# Reading a Charged, Greasy Groove: Nanobody Changes Against a DUF6292 Domain

A binding site that mixes charge with grease poses an awkward problem. Here the target is a DUF6292 domain-containing protein from Pseudonocardiaceae, and the sequence shown may be one domain of it. Its site offers an acidic residue, Asp25, beside greasy Leu24. A helix carries Leu97, Val100, Arg101 and Val104, and a loop runs from Leu45 to Arg48. A binder must satisfy the charge without spoiling the greasy contacts around it.

The binder is a nanobody, whose three variable loops (CDR1, CDR2 and CDR3) do the touching. Every structure and every binding outcome here is a computer prediction; none was measured.

Target sequence: MDADTTDDLSRGLAAYVHAVAKALDVPVEGTTCEVSDTATAYLALATRLANYPDHDLMLVWSEQHGWEAAVETEPGVVTEVIAYFGDEPLPEPGQVLAFVRAIVEGRHWGGSRPTFSTVDNRRELAARSSRYITGRDSDT

Starting nanobody sequence: QVQLVESGGGLVQAEGSLRLSCLVSGDTSDSISMGWYRQAPGKQREFVARIYLGVFPTYADSVRGRFTISKDNSKKTLYLQMGSLQPEDTAVYYCRLKGDDVYWGQGTQVTVSS

Folding the sequences together gives this model.
């Protein structure tokens, strides 16, 4: 893994996550994104499910598993994964919205936990996410 | 096309109460969130409260415990019950709906006198 690929992914992933946040009506302050030995992101949805009334719903992204919906049962320490998006690491922002709608409405999404390769994956992730850097950013 | 019309603003004394209404018309089947924002003179518009995807409401820290957002689907109306009003709550209050696009109402003035 070279430094150029890590830098490219860092910019692309941040732009992608912001596009997802915009589609979900999440302010940029509710997002975090980190690319180091691992690549991860978090979105705070600032809402709760009926069956988890004491815990905020969040989205977690990792390069190994893609999008997951989770609740934070102890802040900064314990999360419980409720659902996995499935076998696509970079779904369109509208597909992530559909995933969140299903969870909030109590519908089964049907995705199983994927495991994506991390060996050569970053160059392709960087290339795919880069389109969001050059996308139209007129609403923020 | 979605249209939002706010009502219920007015002049009220500190510690008083008001209820704002937002009548929603048009196709809202793809809505993501509905909520209230406010803008005081010379300030940026700020978040007040929202209902996200029909789940628990979320509030700005400055209004938590004093304001309550609710929705009556049969009347297509979003409400903001405002209690323990303070002069700092003086602003134009806007109803906002996020679907594919963002829609705003024209606003209703709330003025809280000391």
């Amino acid at each position: 893994m070279d430094a150029d690929t890590t830098d490219d992914l860092s910019r692309g992933l941040a732009a992608y996550v912001h596009a997802v946040a915009k589609a979900l009506d999440v302010p940029v302050e509710g997002t975090t994104c980190e690319v180091s030995d691992t690549a991860t992101a978090y979105l705070a949805l600032a809402t709760r499910l009926a069956n988890y009334p004491d815990h905020d719903l969040m989205l977690v992204w990792s390069e190994q598993h893609g999008w997951e919906a989770a609740v934070e049962t102890e802040p900064g320490v314990v999360t419980e994964v409720i659902a996995y998006f499935g076998d696509e690491p970079l779904p369109e922002p509208g597909q992530v919205l559909a995933f969140v709608r299903a969870i909030v409405e109590g519908r089964h999404w049907g995705g199983s936990r994927p495991t994506f390769s991390t060996v050569d994956n970053r160059r392709e992730l960087a290339a795919r996410s880069s389109r969001y850097i050059t996308g139209r950013d007129s609403d923020t | 096309q979605v249209q939002l019309v706010e009502s219920g603003g007015g002049l009220v004394q500190a510690e008083g109460s008001l209820r704002l209404s937002c009548l929603v018309s048009g196709d809202t089947s793809d809505s993501i969130s509905m909520g209230w924002y406010r803008q005081a003179p010379g300030k940026q518009r700020e978040f007040v409260a929202r209902i996200y995807l029909g789940v628990f409401p979320t509030y700005a820290d400055s209004v938590r415990g004093r304001f309550t957002i609710s929705k009556d689907n049969s009347k297509k109306t979003l409400y903001l019950q405002m209690g323990s009003l303070q002069p700092e709550d003086t602003a134009v209050y806007y109803c906002r709906l996020k679907g594919d696009d963002v829609y705003w109402g024209q606003g209703t003035q709330v003025t809280v006198s000391s």

Residues are numbered sequentially along each chain, not by an antibody scheme. In the starting model, the binder's Arg50 and Arg96 form salt bridges with target Asp25, and Ser33 hydrogen-bonds to it. Tyr52 covers Leu24 and Thr47, while Ile32 rests against Leu97. This design is the first template; a mutant replaces it only when predicted to bind better.

## L53R with T58E

In the template, CDR2 residue Leu53 lies against target Arg101 and Val104, while Thr58 only grazes Ala46. Does changing them to Arg and Glu favour binding or disfavour it?

It is predicted to disfavour it, strongly, and the template stays. The model finds no trustworthy placement for either new side chain. A likely reason is that Arg53 brings a positive charge towards target Arg101, though T58E cannot be judged separately.

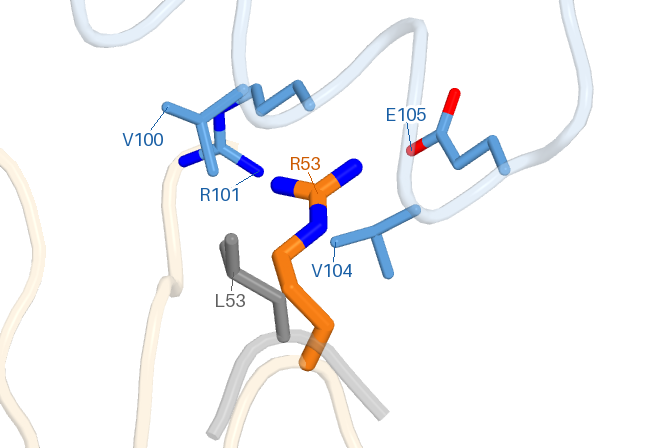
L53R, with the old side chain in gray, the new one in orange and target residues Val100, Arg101, Val104 and Glu105 in blue, the variant laid onto the earlier design's pose. Throughout, dashed lines are the polar contacts of just the one model drawn; only those that persist from model to model count as bonds in the text.

## S33D with L53P

Ser33, in CDR1, hydrogen-bonds to target Asp25, and Leu53 again covers Arg101 and Val104. Good or bad for binding: Asp at 33 together with Pro at 53?

Bad, by a wide predicted margin; the template is kept. Neither new residue settles into a reliable position. Asp33 would set one negative charge facing another at Asp25, which probably hurts, but the pair leaves the share of each change unknown.

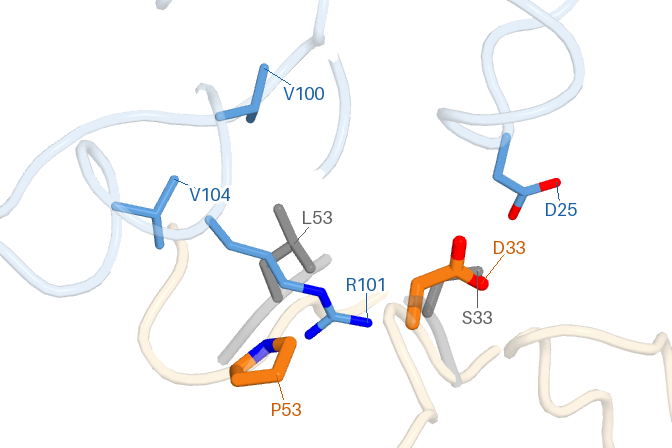
S33D and L53P laid onto the earlier design's pose, with target residues Asp25, Val100, Arg101 and Val104.

## S31E with V55T

Ser31 reaches target Arg101 through its own backbone, by a hydrogen bond. Val55, in CDR2, sits against Val104. With Glu at 31 and Thr at 55, is binding to the target tightened or loosened?

Tightened, according to the prediction, and this mutant becomes the template. Glu31 keeps the backbone hydrogen bond. Thr55 still touches Val104 and adds a hydrogen bond to Thr47, something valine's side chain cannot make. That may explain the gain, but S31E could contribute too.

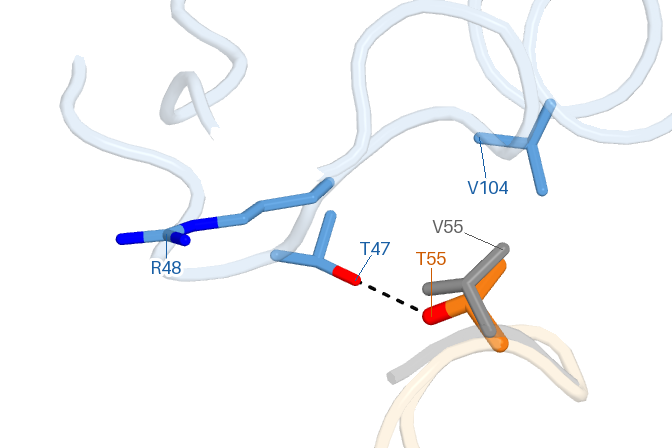
V55T beside target residues Thr47, Arg48 and Val104.

## I32L

Ile32, in CDR1, presses against target Leu97. True or false: relative to the template, exchanging it for its isomer leucine would favour binding?

False; it is predicted to disfavour binding, so the template is unchanged. Yet Leu32 touches more of the target, meeting Leu24 and Asp25 as well as Leu97. Nearby, Leu53 gains Thr47 but loses Arg101. The contact list does not account clearly for the decline; it does show that more contacts need not mean a better prediction.

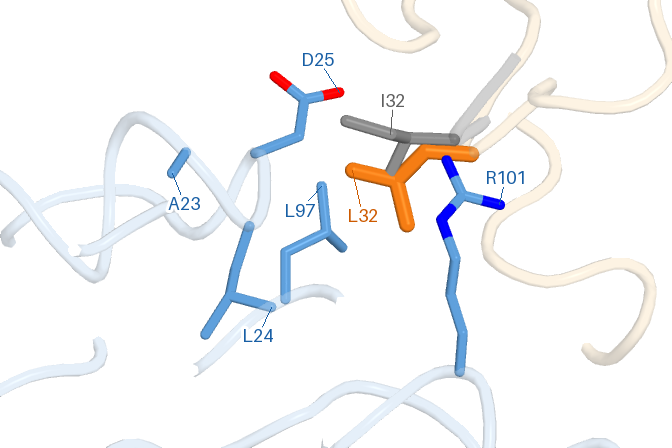
I32L among target residues Ala23, Leu24, Asp25, Leu97 and Arg101.

## I32N with D101E

Ile32 still faces Leu97, while the binder's own Asp101, in CDR3, has no steady contact with the target. Does the pair of changes, to Asn and Glu, favour binding or disfavour it?

The prediction is that it disfavours binding heavily, and the template remains. No dependable pose emerges. Asn32 would place a polar side chain against greasy Leu97, a plausible cause, although D101E was changed at the same time.

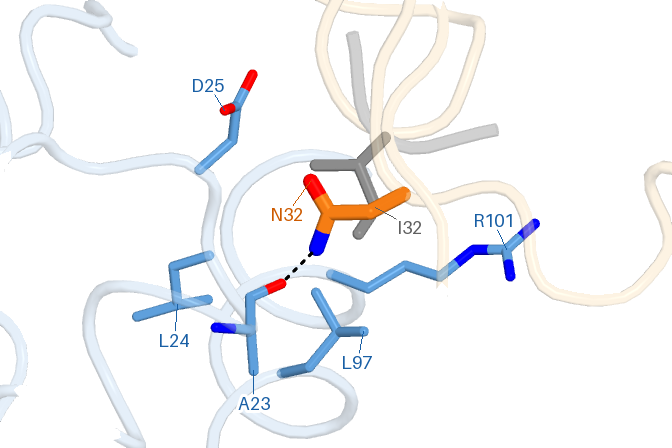
I32N near target residues Ala23, Leu24, Asp25, Leu97 and Arg101.

## I32Q with T55W

The template's Ile32 touches Leu97; its Thr55 hydrogen-bonds to Thr47 and rests on Val104. Good or bad for binding: Gln at 32 and Trp at 55?

Bad, and the predicted loss is large. The template carries on, since the mutant's interface cannot be modelled with confidence. Trp is far bulkier than Thr and may not fit in the same space, but the polar Gln32 is an equally open suspect.

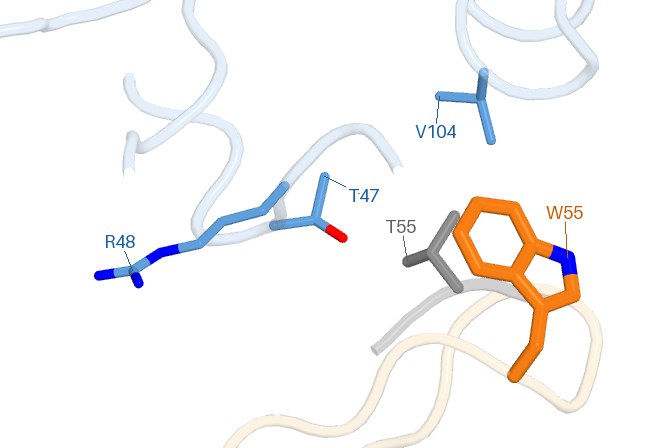
T55W laid onto the earlier design's pose, with target residues Thr47, Arg48 and Val104.

## E31Y with R96I

Glu31 uses its backbone to hydrogen-bond with target Arg101, and Arg96, in CDR3, forms a salt bridge with Asp25. With Tyr and Ile in their places, is binding tightened or loosened?

Loosened, and greatly, in the computed ranking; the template holds. Neither replacement has a credible modelled position. Ile96 has no charge with which to answer Asp25, so losing that salt bridge is a reasonable explanation, with the effect of E31Y left unresolved.

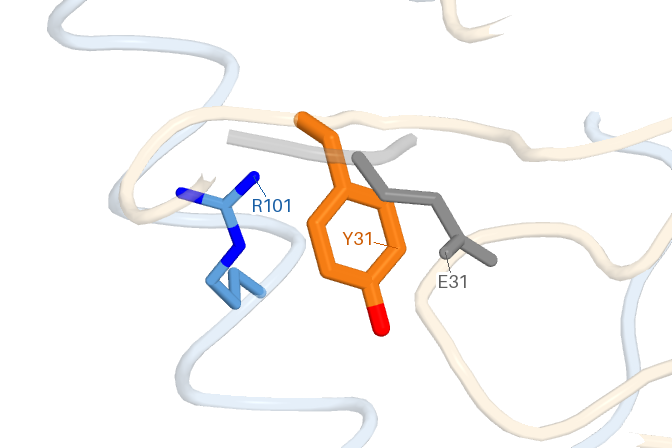
E31Y beside target residue Arg101.

## R96E with D101H

Arg96 again pairs with target Asp25, and the binder's Asp101 again makes no steady contact. True or false: relative to the template, Glu at 96 with His at 101 would favour binding?

False; the mutant is expected to bind far less well, and the template is retained. The model offers no firm pose. Glu96 reverses the charge, so attraction to Asp25 would probably become repulsion. D101H travels with it and has not been tested alone.

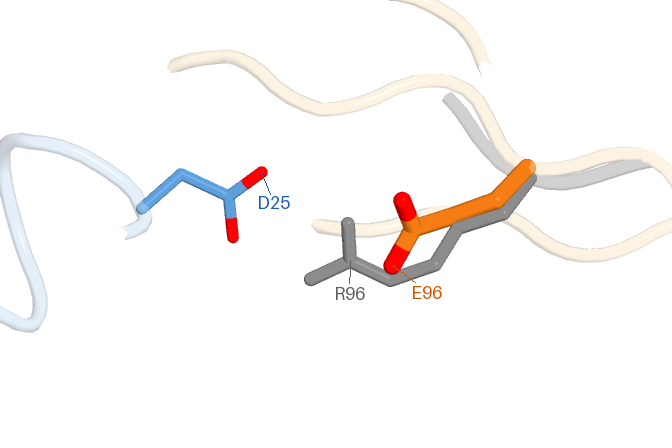
R96E laid onto the earlier design's pose, with target residue Asp25.

## S33N with R50D

Ser33 hydrogen-bonds to Asp25. Arg50, in CDR2, forms a salt bridge with the same residue, and its side chain also hydrogen-bonds to the backbone of Asp25 and Leu45. Does changing the two to Asn and Asp favour binding or disfavour it?

It disfavours binding, with a steep predicted drop, and the template is not replaced. Contacts for the new pair cannot be assigned reliably. Asp50 would face Asp25 with a like charge, the probable problem, though S33N may add to it.

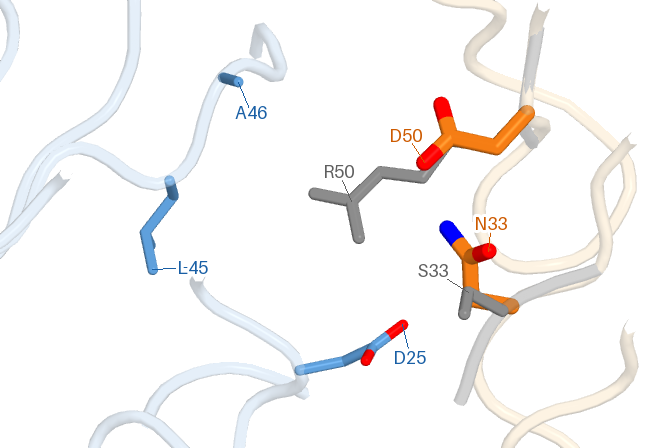
S33N and R50D laid onto the earlier design's pose, with target residues Asp25, Leu45 and Ala46.

## Y52W with G99A

Tyr52, in CDR2, hydrogen-bonds to the backbone of Leu24 and covers Leu24 and Thr47. Gly99, in CDR3, has no steady target contact. Good or bad for binding: Trp at 52 with Ala at 99?

Good, says the prediction, and the mutant becomes the new template. Trp52 keeps the hydrogen bond and spreads over Leu24, Val26, Leu45, Thr47 and Val100. Phe56 moves from Arg48 to Thr47 and Val104, while Thr55 loses its hydrogen bond to Thr47. The larger aromatic surface of Trp is the likely source of the gain; Ala99 still touches nothing steadily, but its influence was not isolated.

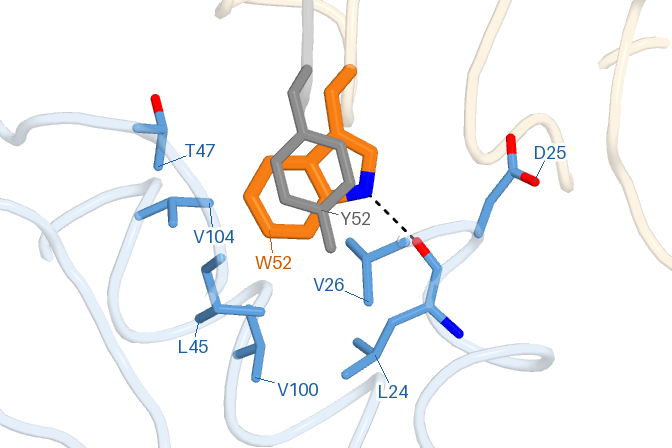
Y52W among target residues Leu24, Asp25, Val26, Leu45, Thr47, Val100 and Val104.

## S33G with R96S

Both template residues address target Asp25: Ser33 by a hydrogen bond, Arg96 by a salt bridge. With Gly and Ser instead, is binding tightened or loosened?

Loosened, and by a large predicted amount, so the template stands. No convincing arrangement is found for the mutant. The changes remove a hydrogen-bonding side chain and a positive charge, which would plausibly leave Asp25 poorly matched, but their separate costs are unknown.

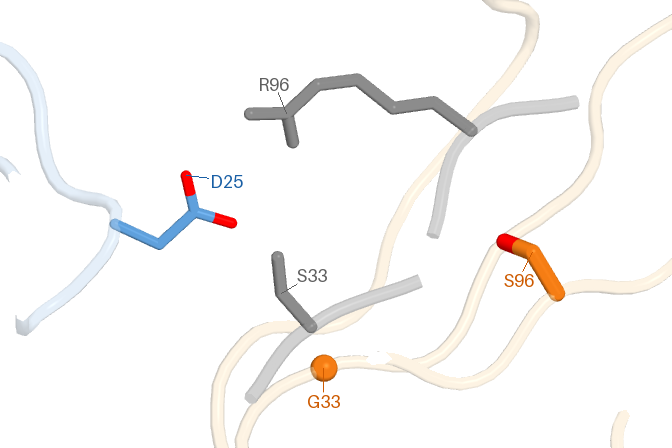
S33G and R96S beside target residue Asp25.

## I32Y with W52V

Ile32 rests on Leu97, and Trp52 has the broad contacts just described. True or false: relative to the template, Tyr at 32 with Val at 52 would favour binding?

False; binding is predicted to be much weaker, and the template continues. Tyr32 does hydrogen-bond to the backbone of Leu24 and touch Leu24 and Leu97, but Val52 retains only Thr47. The whole pose shifts: Arg50 loses its salt bridge with Asp25, and Phe56 trades Val104 for Arg48, although Thr55 regains its hydrogen bond to Thr47. Val's small side chain cannot replace Trp's surface, a likely part of the loss.

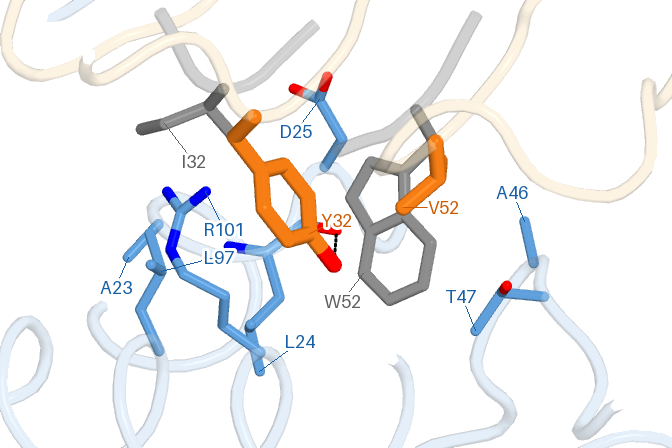
I32Y and W52V among target residues Ala23, Leu24, Asp25, Ala46, Thr47, Leu97 and Arg101.

## T58Q

Thr58, near the end of CDR2, has only a faint contact with target Ala46. Does a change to Gln, made alone, favour binding or disfavour it?

It is predicted to favour binding, and the mutant takes over as template. Gln58 rests against Ala46, and its side chain hydrogen-bonds to the backbone of Leu45 and Ala46. Trp52 gives up Val26. A longer, polar but uncharged side chain seems well suited to exposed backbone here, and no second change shares the credit.

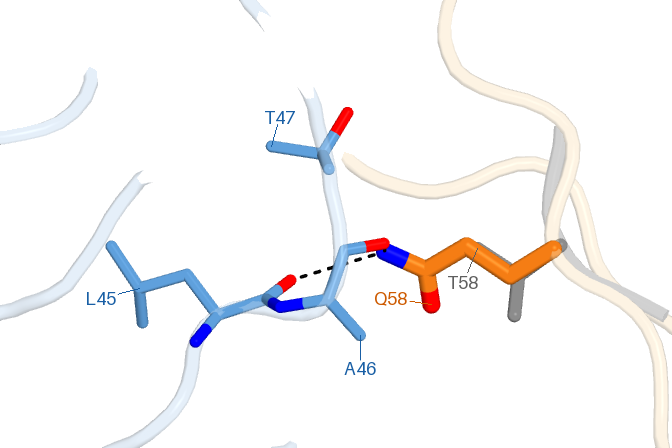
T58Q beside target residues Leu45, Ala46 and Thr47.

## F56I

Phe56, in CDR2, touches Thr47 and Val104. Good or bad for binding: isoleucine in its place?

Neither good nor bad, as far as the prediction can tell; the template is left as it was. Ile56 keeps Val104 but not Thr47, and Trp52 also lets go of Thr47. Ile is still greasy, which may be enough at this position.

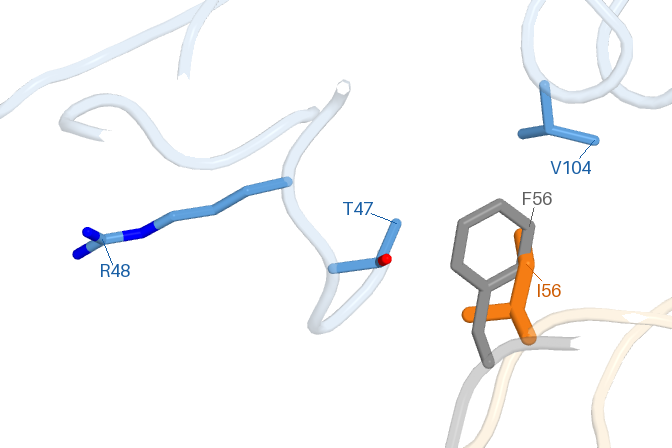
F56I near target residues Thr47, Arg48 and Val104.

## I32F with R50V

In the present template, Ile32 touches Leu24 as well as Leu97. Arg50 forms its salt bridge with Asp25 and hydrogen-bonds to that residue's backbone. With Phe and Val, is binding tightened or loosened?

Loosened, very markedly, in the modelled outcome, and the template survives. The mutant gives no dependable pose. Val50 cannot supply the positive charge that Asp25 meets in the template, a likely reason, while the effect of I32F stays hidden behind it.

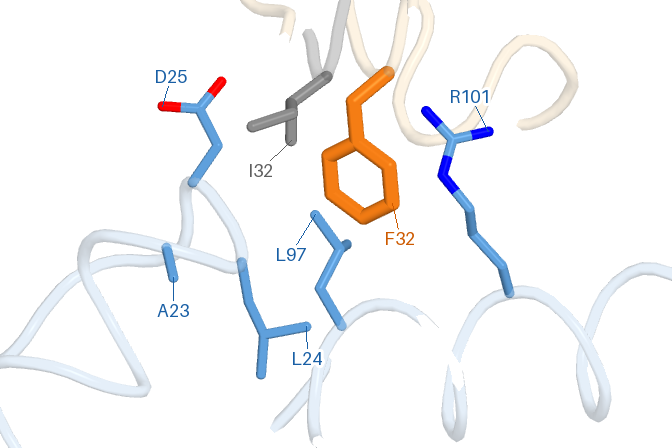
I32F among target residues Ala23, Leu24, Asp25, Leu97 and Arg101.

## E31D

Glu31 meets target Arg101 through a backbone hydrogen bond. True or false: relative to the template, shortening this residue to Asp would favour binding?

False; predicted binding is essentially unaffected, and the template is kept. Asp31 makes the same backbone hydrogen bond. Because the side chain keeps its charge and the listed contact does not depend on it, the near-tie is unsurprising.

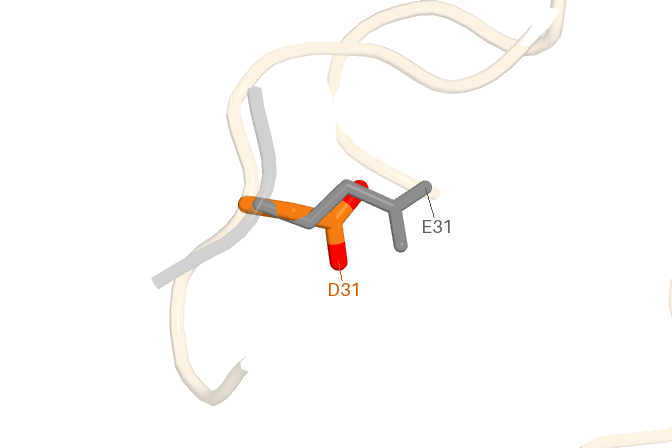
E31D, with no target residue close enough to be drawn.

## W52N with L53Y

Trp52 hydrogen-bonds to the backbone of Leu24 and covers Leu45, Thr47 and Val100; its neighbour Leu53 lies against Arg101. Does changing them to Asn and Tyr favour binding or disfavour it?

The pair is predicted to disfavour binding severely, so the template remains. Neither new side chain can be placed with confidence. Asn is small and polar, a poor substitute for Trp's aromatic surface, but L53Y may also contribute.

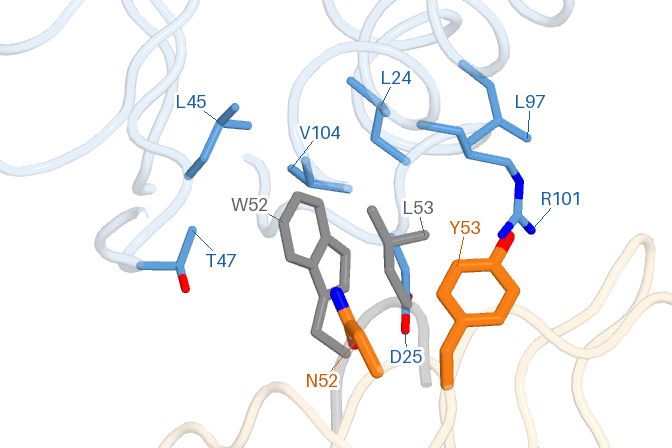
W52N and L53Y laid onto the earlier design's pose, with target residues Leu24, Asp25, Leu45, Thr47, Leu97, Arg101 and Val104.

## The Best Design

The last template, reached with T58Q, is the overall best. It carries S31E, Y52W, V55T, T58Q and G99A, and is predicted to bind far better than the starting nanobody.

Final nanobody sequence: QVQLVESGGGLVQAEGSLRLSCLVSGDTSDEISMGWYRQAPGKQREFVARIWLGTFPQYADSVRGRFTISKDNSKKTLYLQMGSLQPEDTAVYYCRLKADDVYWGQGTQVTVSS

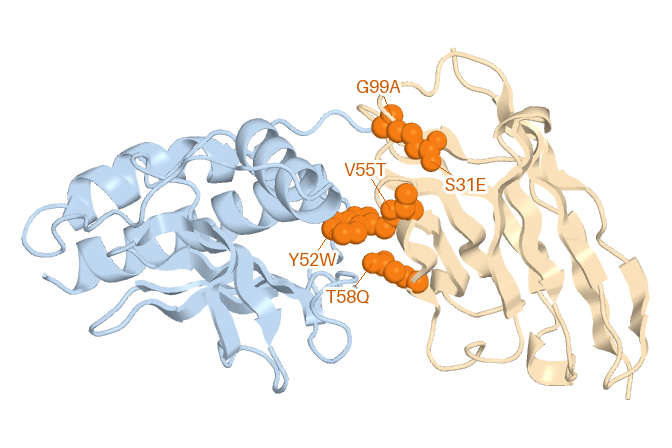
The whole final complex, with the target in pale blue, the binder in pale orange and the side chains that differ from the start as orange spheres.

## What This Target Wants from a Binder

The predictions favour meeting Asp25 with positive charge and a small hydrogen-bonding partner: Arg at 50 and 96, Ser at 33. Every mutant that altered these positions fell sharply, but always with a second change, so the cost of each is uncertain. Acidic residues facing Asp25 look especially unwise.

Position 52 favours a broad aromatic side chain that can also hydrogen-bond to the backbone of Leu24. Trp was predicted better than Tyr, albeit alongside G99A, while Val and Asn appeared only in poor pairs. Position 32 favours Ile: even Leu alone was worse, and the polar and aromatic replacements all failed in company. Leu remains the safest choice at 53, with the same caution about paired changes.

Gln at 58 has the clearest support, since it was tested alone; it suits the exposed backbone of Leu45 and Ala46. Position 56 accepts Phe or Ile, and position 31 accepts Glu or Asp while its backbone holds Arg101. Thr at 55 arrived in a favourable pair, but its hydrogen bond to Thr47 is absent from the final model, so its own value remains open.